The surface this minibinder covers on indole-3-glycerol-phosphate synthase, from Gammaproteobacteria, is made mostly of loops, with strands and helices contributing a few residues each. Aromatic and aliphatic side chains offer places to pack, interspersed with charged groups and stretches of backbone.

The target sequence: MIILIQSLTKFFQTLLESSNVYKIIGEIKKASPSAGIIKEDFDLLGLAKNYISSGISNLSVLTEEDYFLGQYEYIAQIKESLDIKILQKDFIIDEWQIYHAKSIGADCILLISEALTKAEIDLFIKIAKEQGLDVLLEFHNEDEITKIADVELDVIGINNRNLHTLKTDINHCLHIRDKYSDQLSRFNIVAESGFSKKSELEMYKTNGIDLFLIGESLLKGKL

The starting binder, 65 residues long: MRRPRTEEDELRDEIAILFVQFLLSDDEPSEEELEIFSQYTLDQIVDIYWDVLARPFGGRFRRRR

Predicted structure:
Amino acid sequence: MIILIQSLTKFFQTLLESSNVYKIIGEIKKASPSAGIIKEDFDLLGLAKNYISSGISNLSVLTEEDYFLGQYEYIAQIKESLDIKILQKDFIIDEWQIYHAKSIGADCILLISEALTKAEIDLFIKIAKEQGLDVLLEFHNEDEITKIADVELDVIGINNRNLHTLKTDINHCLHIRDKYSDQLSRFNIVAESGFSKKSELEMYKTNGIDLFLIGESLLKGKL
Amino acid sequence: MRRPRTEEDELRDEIAILFVQFLLSDDEPSEEELEIFSQYTLDQIVDIYWDVLARPFGGRFRRRR
């Protein structure tokens, strides 16, 4: 059915249709530069199944190989076994990476505004749409809003880490949303980074944001 | 034959690592990391990351602007 195929792409449609109080993209990460290997017996499918059992249908999978020890095949492995939507969390800085993301089974790609020019953002969004991929366009600093305000997307990400100061402030996303409401009110906003306790999710929900990208430890109540 | 790596090459590698760290994780910067990262604009850091990323592929990932 052509109408069904031309509906919203399935990553954000699934996220927005979630019945959960907090609509969550659950992160899967093997390692990070500062923490090293986070889980020595990394069980990719087990982690994905834990998210599913918690009512989460959207994943963010680190595929950056050099510093996060991610692998592109993680996405294919999950998609082969499980019916879940996957955001490839990596640096997309060239158009070939978008075609590659599609080929390994991603449903959504990450674009980081600070790493791209306006022309690249517009081009990569166009290519992603042609490939049937959703785009999470993320920015950190308010300077990026001139590149963001007119993009052909319904969902954006605002990261709580300020890249000028490298400080993470749990209130940053809300401050930006409020200060730039003329430019940002048309978007659904995914809040990212800085969440350490459930009361912070409650604060965001009370302030009209219920979309989040967060890691496994917060979902288990571990702080 | 590749030219010998310099102290500048090593610093550029370190900056690329910091970029990855702070864009893809919630890691807290050390005082030393903060000092290094803050000496560069984000545009300079992005250009350095592109150069480091392209190095294994002979520049095939070179950013077009």

At the start, the binder's first helix lies against target Y67, F68 and F91, and the loop after it reaches target R161. The second helix meets target L166, and the third covers target F91, I93 and A115.

All the structures and binding effects here are computed, and none has been measured. Each candidate makes one or more swaps in the best binder so far, called the reference, and is compared with it. Swap positions always refer to the binder.

What does F to H at position 19 do? The phenylalanine sits in the first helix and only grazes target F91.

Prediction: The modelled interaction gets much stronger, and this candidate becomes the reference. The histidine just brushes target L163, while binder L18, Q21 and F22 gain packing against target Y67, E64 and P33, respectively. The helix may settle better, but the histidine's own contacts do not explain so large a gain.

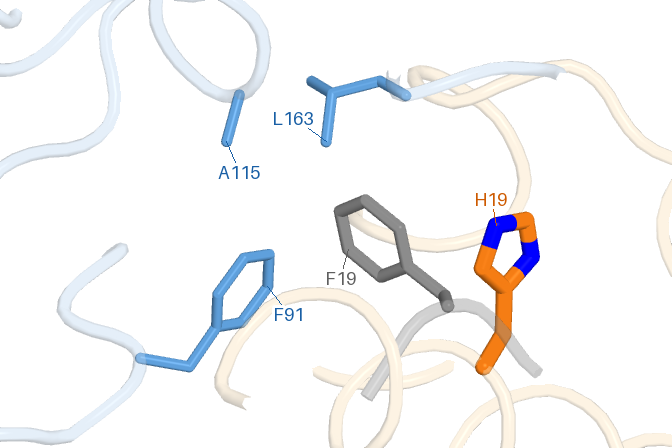
F to H at position 19, with the old side chain gray, the new one orange, and target F91, A115 and L163 blue. In every panel, a dashed line is a polar contact in that particular model; only those that persist from model to model count as bonds in the text.

What about L to R at position 24, P to A at position 29 and Y to R at position 49? In the first helix, L24 contacts target F68, D90 and K89. The loop proline rests on target L166, and third-helix Y49 on target F91 and I93.

Prediction: Binding is predicted to weaken sharply, and no reliable bound arrangement emerges. Placing two arginines against largely hydrophobic patches is a plausible cause, though the three swaps cannot be separated.

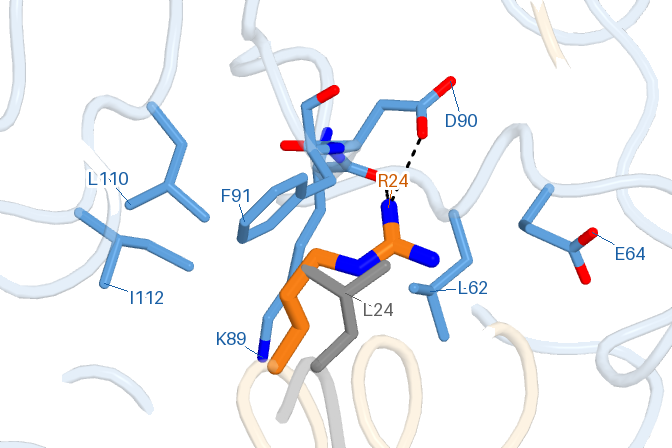
L to R at position 24, near target L62, K89, D90 and F91.

How do S to D at position 25 and D to P at position 26 fare? S25 ends the first helix, touching target P33 and F68 and making a backbone hydrogen bond to target R161. D26, in the following loop, hydrogen-bonds to target S193.

Prediction: The pair is predicted to diminish binding greatly, leaving the binder's placement uncertain. The added charge or proline's restricted backbone may disturb this turn.

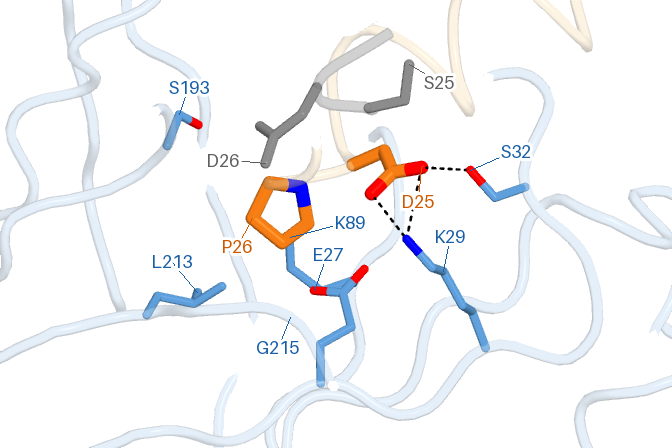
S to D at position 25 and D to P at position 26, near target E27, K29 and S193.

What follows from V to I at position 20, P to M at position 29 and S to D at position 30? First-helix V20 lies against target F91. In the loop, P29 touches target L166 and S30 has no lasting partner.

Prediction: The modelled interaction gets far weaker. Positions 20 and 29 keep their partners and D30 stays free, but binder D26 now sits close to target E27, and binder W50 loses a hydrogen bond to target D94. Repulsion between the neighboring acids may contribute.

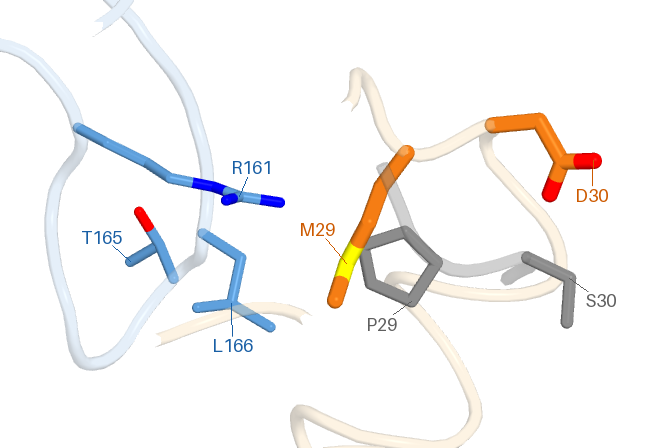
P to M at position 29 and S to D at position 30, with target R161, T165 and L166.

What happens with L to H at position 23, D to F at position 27 and L to Y at position 34? First-helix L23 packs against target F91 and L163, loop residue D27 hydrogen-bonds to target S32, S34 and R161, and second-helix L34 skims target T165.

Prediction: Modelled binding is about the same, so the reference stays. H23 hydrogen-bonds to target E138, and Y34 to the backbone of target L166. F27 lies against target K29, S32 and P33, keeping the backbone bond to R161. The new contacts may simply offset the lost ones.

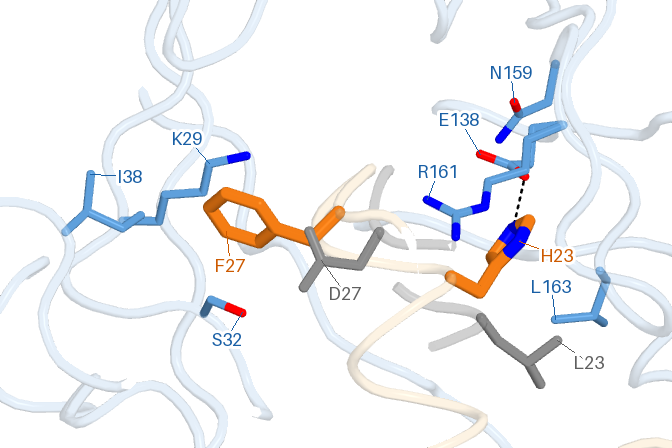
D to F at position 27 and L to H at position 23, among target K29, S32, E138 and L163.

What comes of L to I at position 18 and L to K at position 53? These leucines, in the first and third helices, touch target Y67 and I93, respectively.

Prediction: The modelled interaction holds steady, and neither swap is kept. I18 has no stable contact, while K53 forms salt bridges with target E64 and D66. Salt bridges often earn little, since both charges must give up some contact with water.

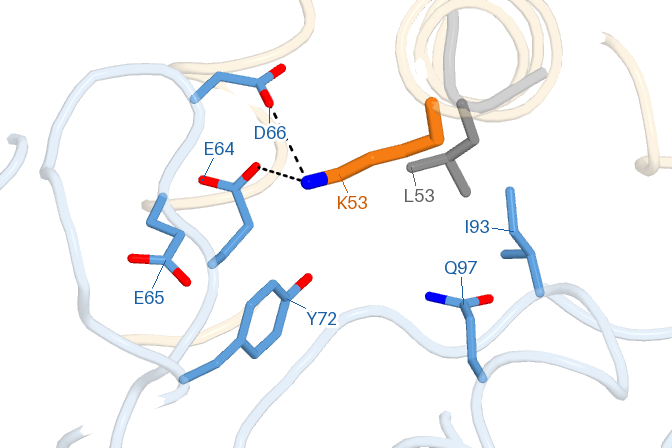
L to K at position 53, near target E64, D66 and I93.

How does the binder respond to L to Y at position 24, L to Q at position 34 and R to I at position 65? L24 meets target F68, D90 and K89, L34 grazes target T165, and the terminal R65 forms a salt bridge with target E120.

Prediction: These swaps are predicted to weaken binding severely, with no dependable bound structure. Both candidates that put a larger, more polar residue at position 24 fare this way, suggesting a snug site, although neither tests that swap alone.

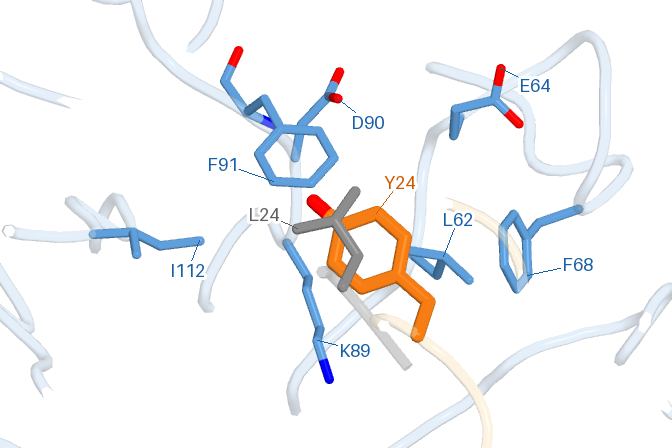
L to Y at position 24, among target L62, F68, K89 and F91.

What do L to F at position 42 and R to L at position 60 bring? Third-helix L42 packs against target E114 and A115, while R60, in the tail, has no regular partner.

Prediction: The pair is predicted to boost binding, and both swaps enter the reference. F42 keeps the leucine's contacts and also reaches target L163 and H164, and binder H19 now hydrogen-bonds to the backbone of both. L60 makes no steady contact, so the larger ring is the likelier contributor, though it is not tested alone.

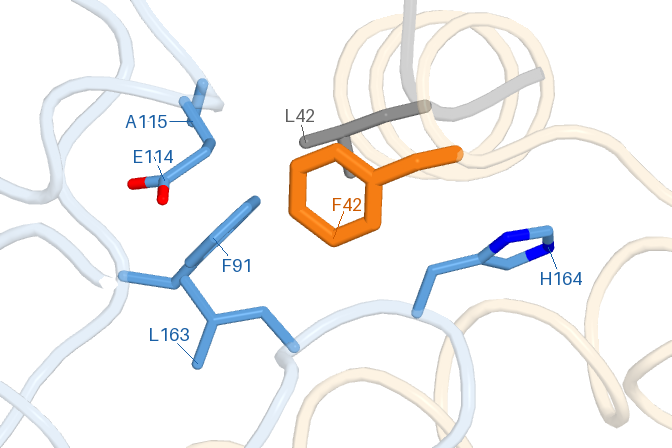
L to F at position 42, with target E114, A115, L163 and H164.

What about Q to L at position 21 and D to E at position 27? First-helix Q21 touches target P33, E64, Y67 and F68. D27 now forms a salt bridge with target K29, alongside hydrogen bonds to target S32 and R161.

Prediction: The modelled interaction gets weaker. L21 loses target Y67, and E27 keeps the salt bridge but hydrogen-bonds to target S34 instead of S32. Binder H19 also loses its hold on target H164, so the swaps may nudge the first helix out of place.

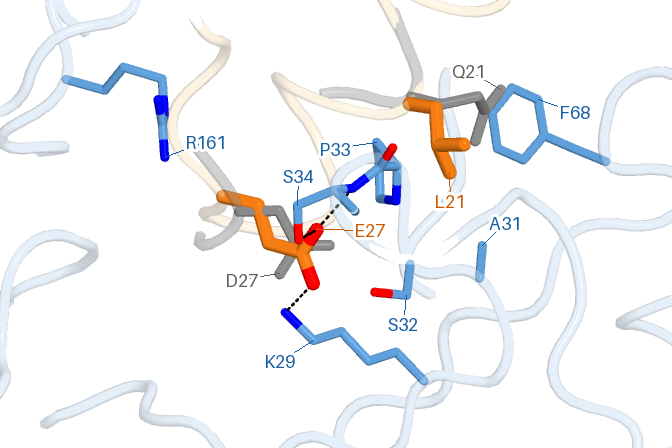
D to E at position 27 and Q to L at position 21, near target K29, S32, S34 and F68.

What is the effect of H to F at position 19 with T to P at position 41? H19 bonds to the backbone of target L163 and H164 and touches L166. Loop residue T41 brushes target H164.

Prediction: Binding is predicted to weaken. F19 touches target L166, but its ring cannot make histidine's hydrogen bonds, and binder Y40 loses its backbone bond to target H164. This fits the first candidate's preference for histidine, though the proline may share responsibility.

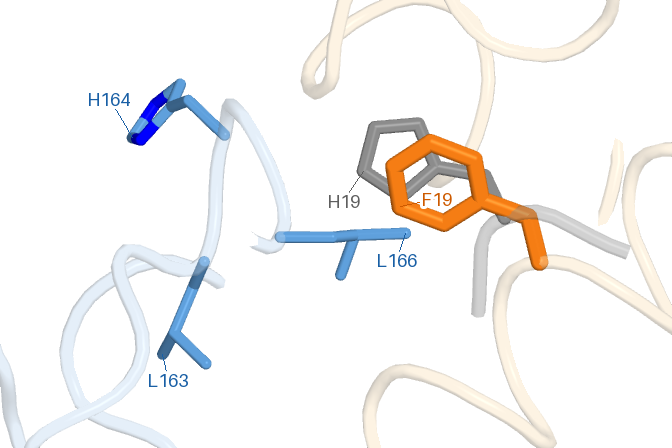
H to F at position 19, beside target L163, H164 and L166.

How do I to L at position 17, F to Y at position 61 and R to P at position 64 play out? First-helix I17 rests on target Y67. In the tail, F61 lies against target D94 and W96, and R64 skims target E120.

Prediction: There is little change in modelled binding, and the reference stands. L17 only grazes target E64 and F68, and neither new tail residue holds a contact. The lost packing may have been worth little.

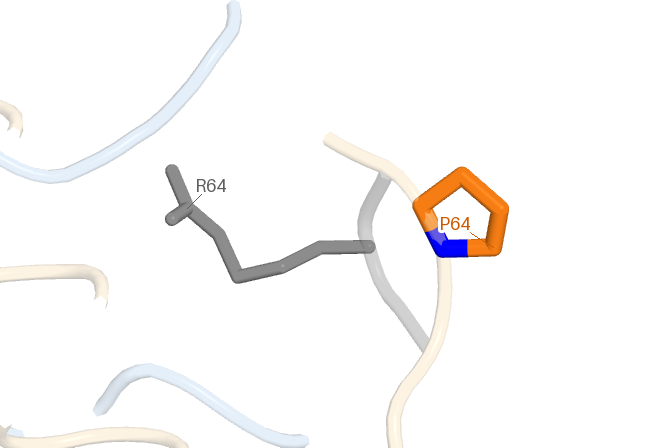
R to P at position 64, with the old binder overlaid on the new pose and no target residue close enough to draw.

What does K in place of R do near the binder's beginning? This swap, R to K at position 2, affects a loop residue with no lasting target contact.

Prediction: The modelled interaction is essentially unchanged, and the swap is dropped. Lysine keeps the charge and also stays out of contact, though binder L24 picks up target L62.

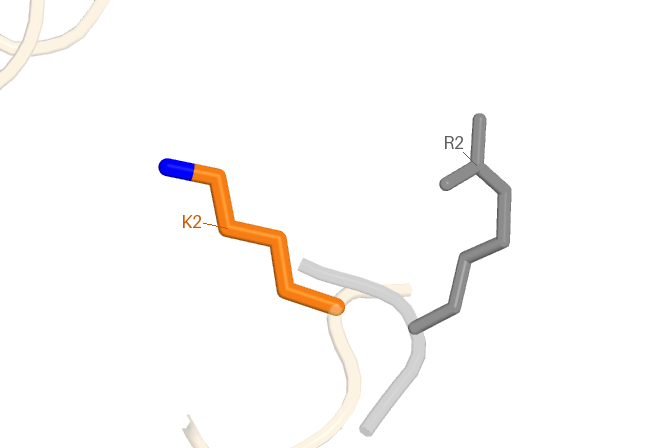
R to K at position 2, with no target residue near enough to show.

And R to D at position 63? In the reference, this tail arginine has no steady partner on the target.

Prediction: Reversing the charge leaves predicted binding about level, so the arginine stays. D63 finds no partner either, which probably explains the tolerance. Elsewhere, binder S25 moves its backbone bond from target R161 to K29, and binder D26 forms a salt bridge with target R161.

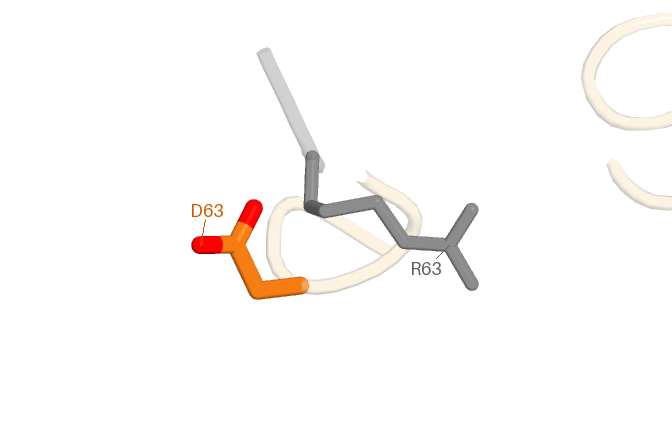
R to D at position 63, with no target residue in drawing range.

What happens with F to Y at position 22? This first-helix residue packs against target P33, S34 and L166, and its backbone bonds to target R161.

Prediction: Modelled binding hardly moves, and phenylalanine remains. Tyrosine makes the same contacts, its hydroxyl apparently finding nothing to add.

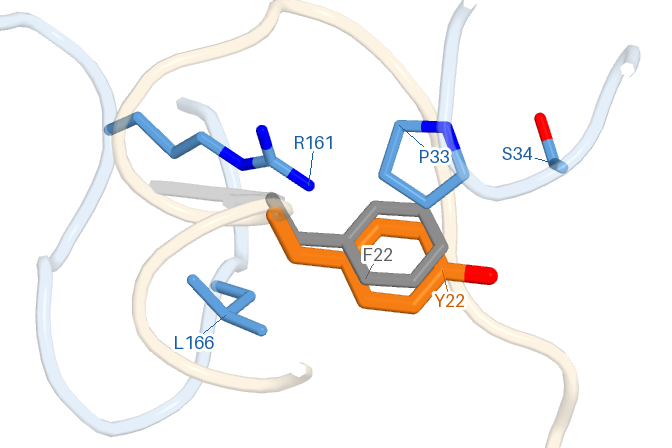
F to Y at position 22, with target P33, S34, R161 and L166.

How does L to K at position 18 fare? The leucine lies against target Y67.

Prediction: No clear change in binding is expected, and the reference is retained. Lysine instead touches target P33 and hydrogen-bonds to its backbone, perhaps an even trade. Together with the earlier isoleucine, this suggests a tolerant position.

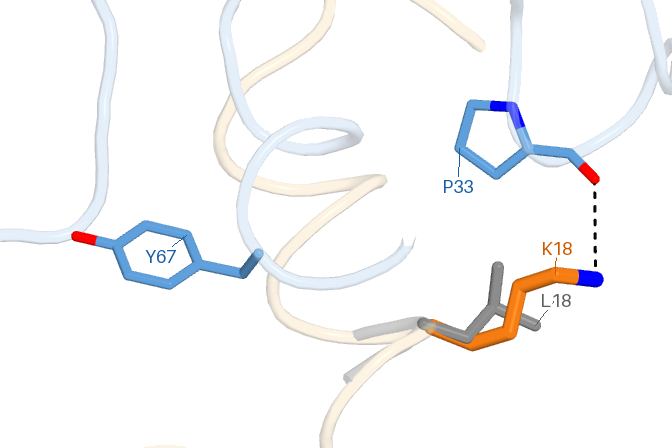
L to K at position 18, near target P33 and Y67.

What follows from H to Q at position 19 and F to H at position 42? Both old residues engage target L163 and H164, H19 through hydrogen bonds and F42 through packing that extends to target E114 and A115.

Prediction: The modelled interaction gets much weaker, and the binder cannot be placed with confidence. Changing both probably loosens the grip on this target loop, but each swap's share is unknown.

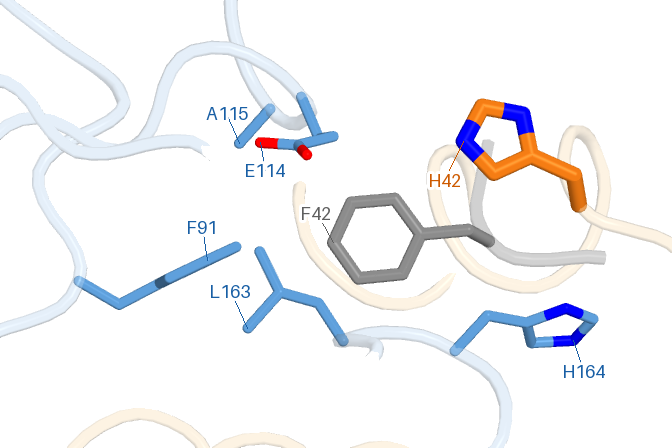
F to H at position 42, overlaid on the reference's pose, with target F91, E114, A115, L163 and H164.

What about D to G at position 26, Q to G at position 39 and P to A at position 56? D26 now only brushes target R161, S193 and G194. Q39 and P56, in the second and third helices, have no regular target partners.

Prediction: The trio is predicted to strengthen binding and is carried forward. G26 grazes target R161, and the other two remain without steady contacts. Binder L23 gains target L163, binder L60 reaches target W96, and binder S25 shifts its backbone bond from target R161 to K29. Glycine may ease the turn at position 26, and alanine usually suits a helix better than proline, but no single swap can be credited.

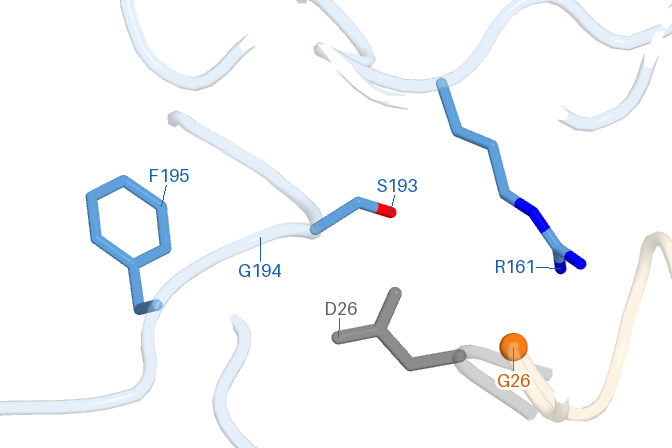
D to G at position 26, near target R161, S193 and G194.

What do D to I at position 43, Y to A at position 49 and F to Y at position 61 do? In the third helix, D43 skims target E114, while Y49 hydrogen-bonds to target E64 and covers F91 and I93. F61 rests on target D94, W96 and Q97.

Prediction: The swaps are predicted to diminish binding and are not kept. I43 still only skims target E114, Y61 adds a hydrogen bond to target Q97, and A49 retains just target F91. Losing the ring at position 49 seems the likeliest cause, since Y61 appeared earlier in a neutral candidate.

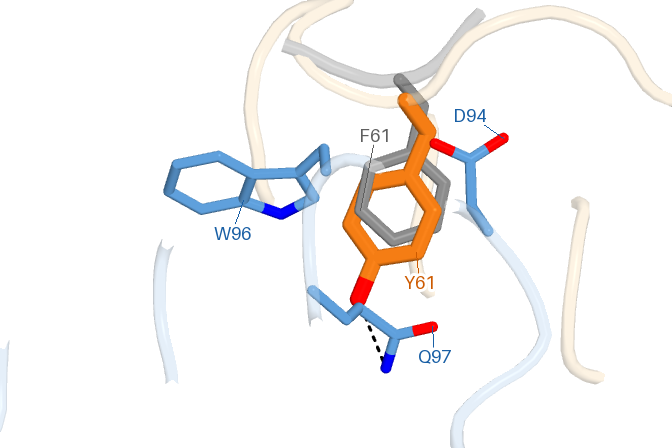
F to Y at position 61, with target D94, W96 and Q97.

The best design overall carries six swaps: F to H at position 19, D to G at position 26, Q to G at position 39, L to F at position 42, P to A at position 56 and R to L at position 60. Its interface is modelled with confidence, and its predicted binding is much stronger than the starting binder's.

Its sequence: MRRPRTEEDELRDEIAILHVQFLLSGDEPSEEELEIFSGYTFDQIVDIYWDVLARAFGGLFRRRR

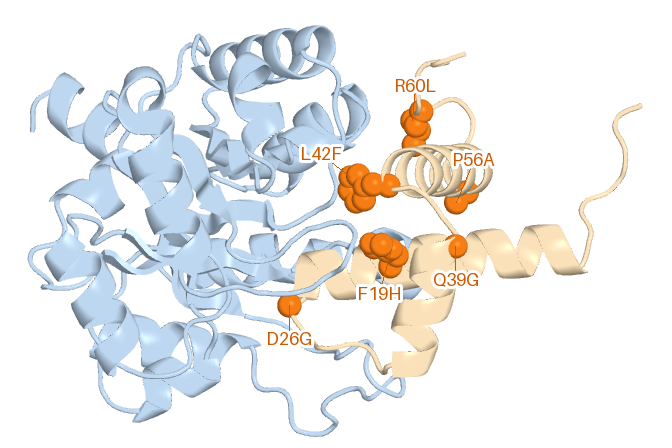
The final complex, with the target pale blue, the binder pale orange and the side chains that differ from the start as orange spheres.

The predictions favor a binder that holds the target's L163 and H164 loop with histidine at position 19, for hydrogen bonds to the backbone, and phenylalanine at position 42, for packing. Only the histidine's benefit is shown by a single swap. Around target F91 and I93, they favor hydrophobic side chains at binder positions 20, 23 and 46, tyrosine at 49, and leucine at 24, reaching target L62 and D90.

Near target K29 to S34, the favored binder has phenylalanine or tyrosine at position 22 and a compact turn of serine, glycine and aspartate at 25 to 27. Its tail lays L60 and F61 against target W96, though that patch appears more forgiving, as do binder positions 2, 18 and 63.

The swaps to avoid, all judged in combinations, are bulky or charged residues at position 24, aspartate and proline at 25 and 26, and anything that removes binder H19, P29, F42 or Y49. An extra hydrogen bond or salt bridge is not enough by itself to improve predicted binding, especially when existing contacts are lost to make it.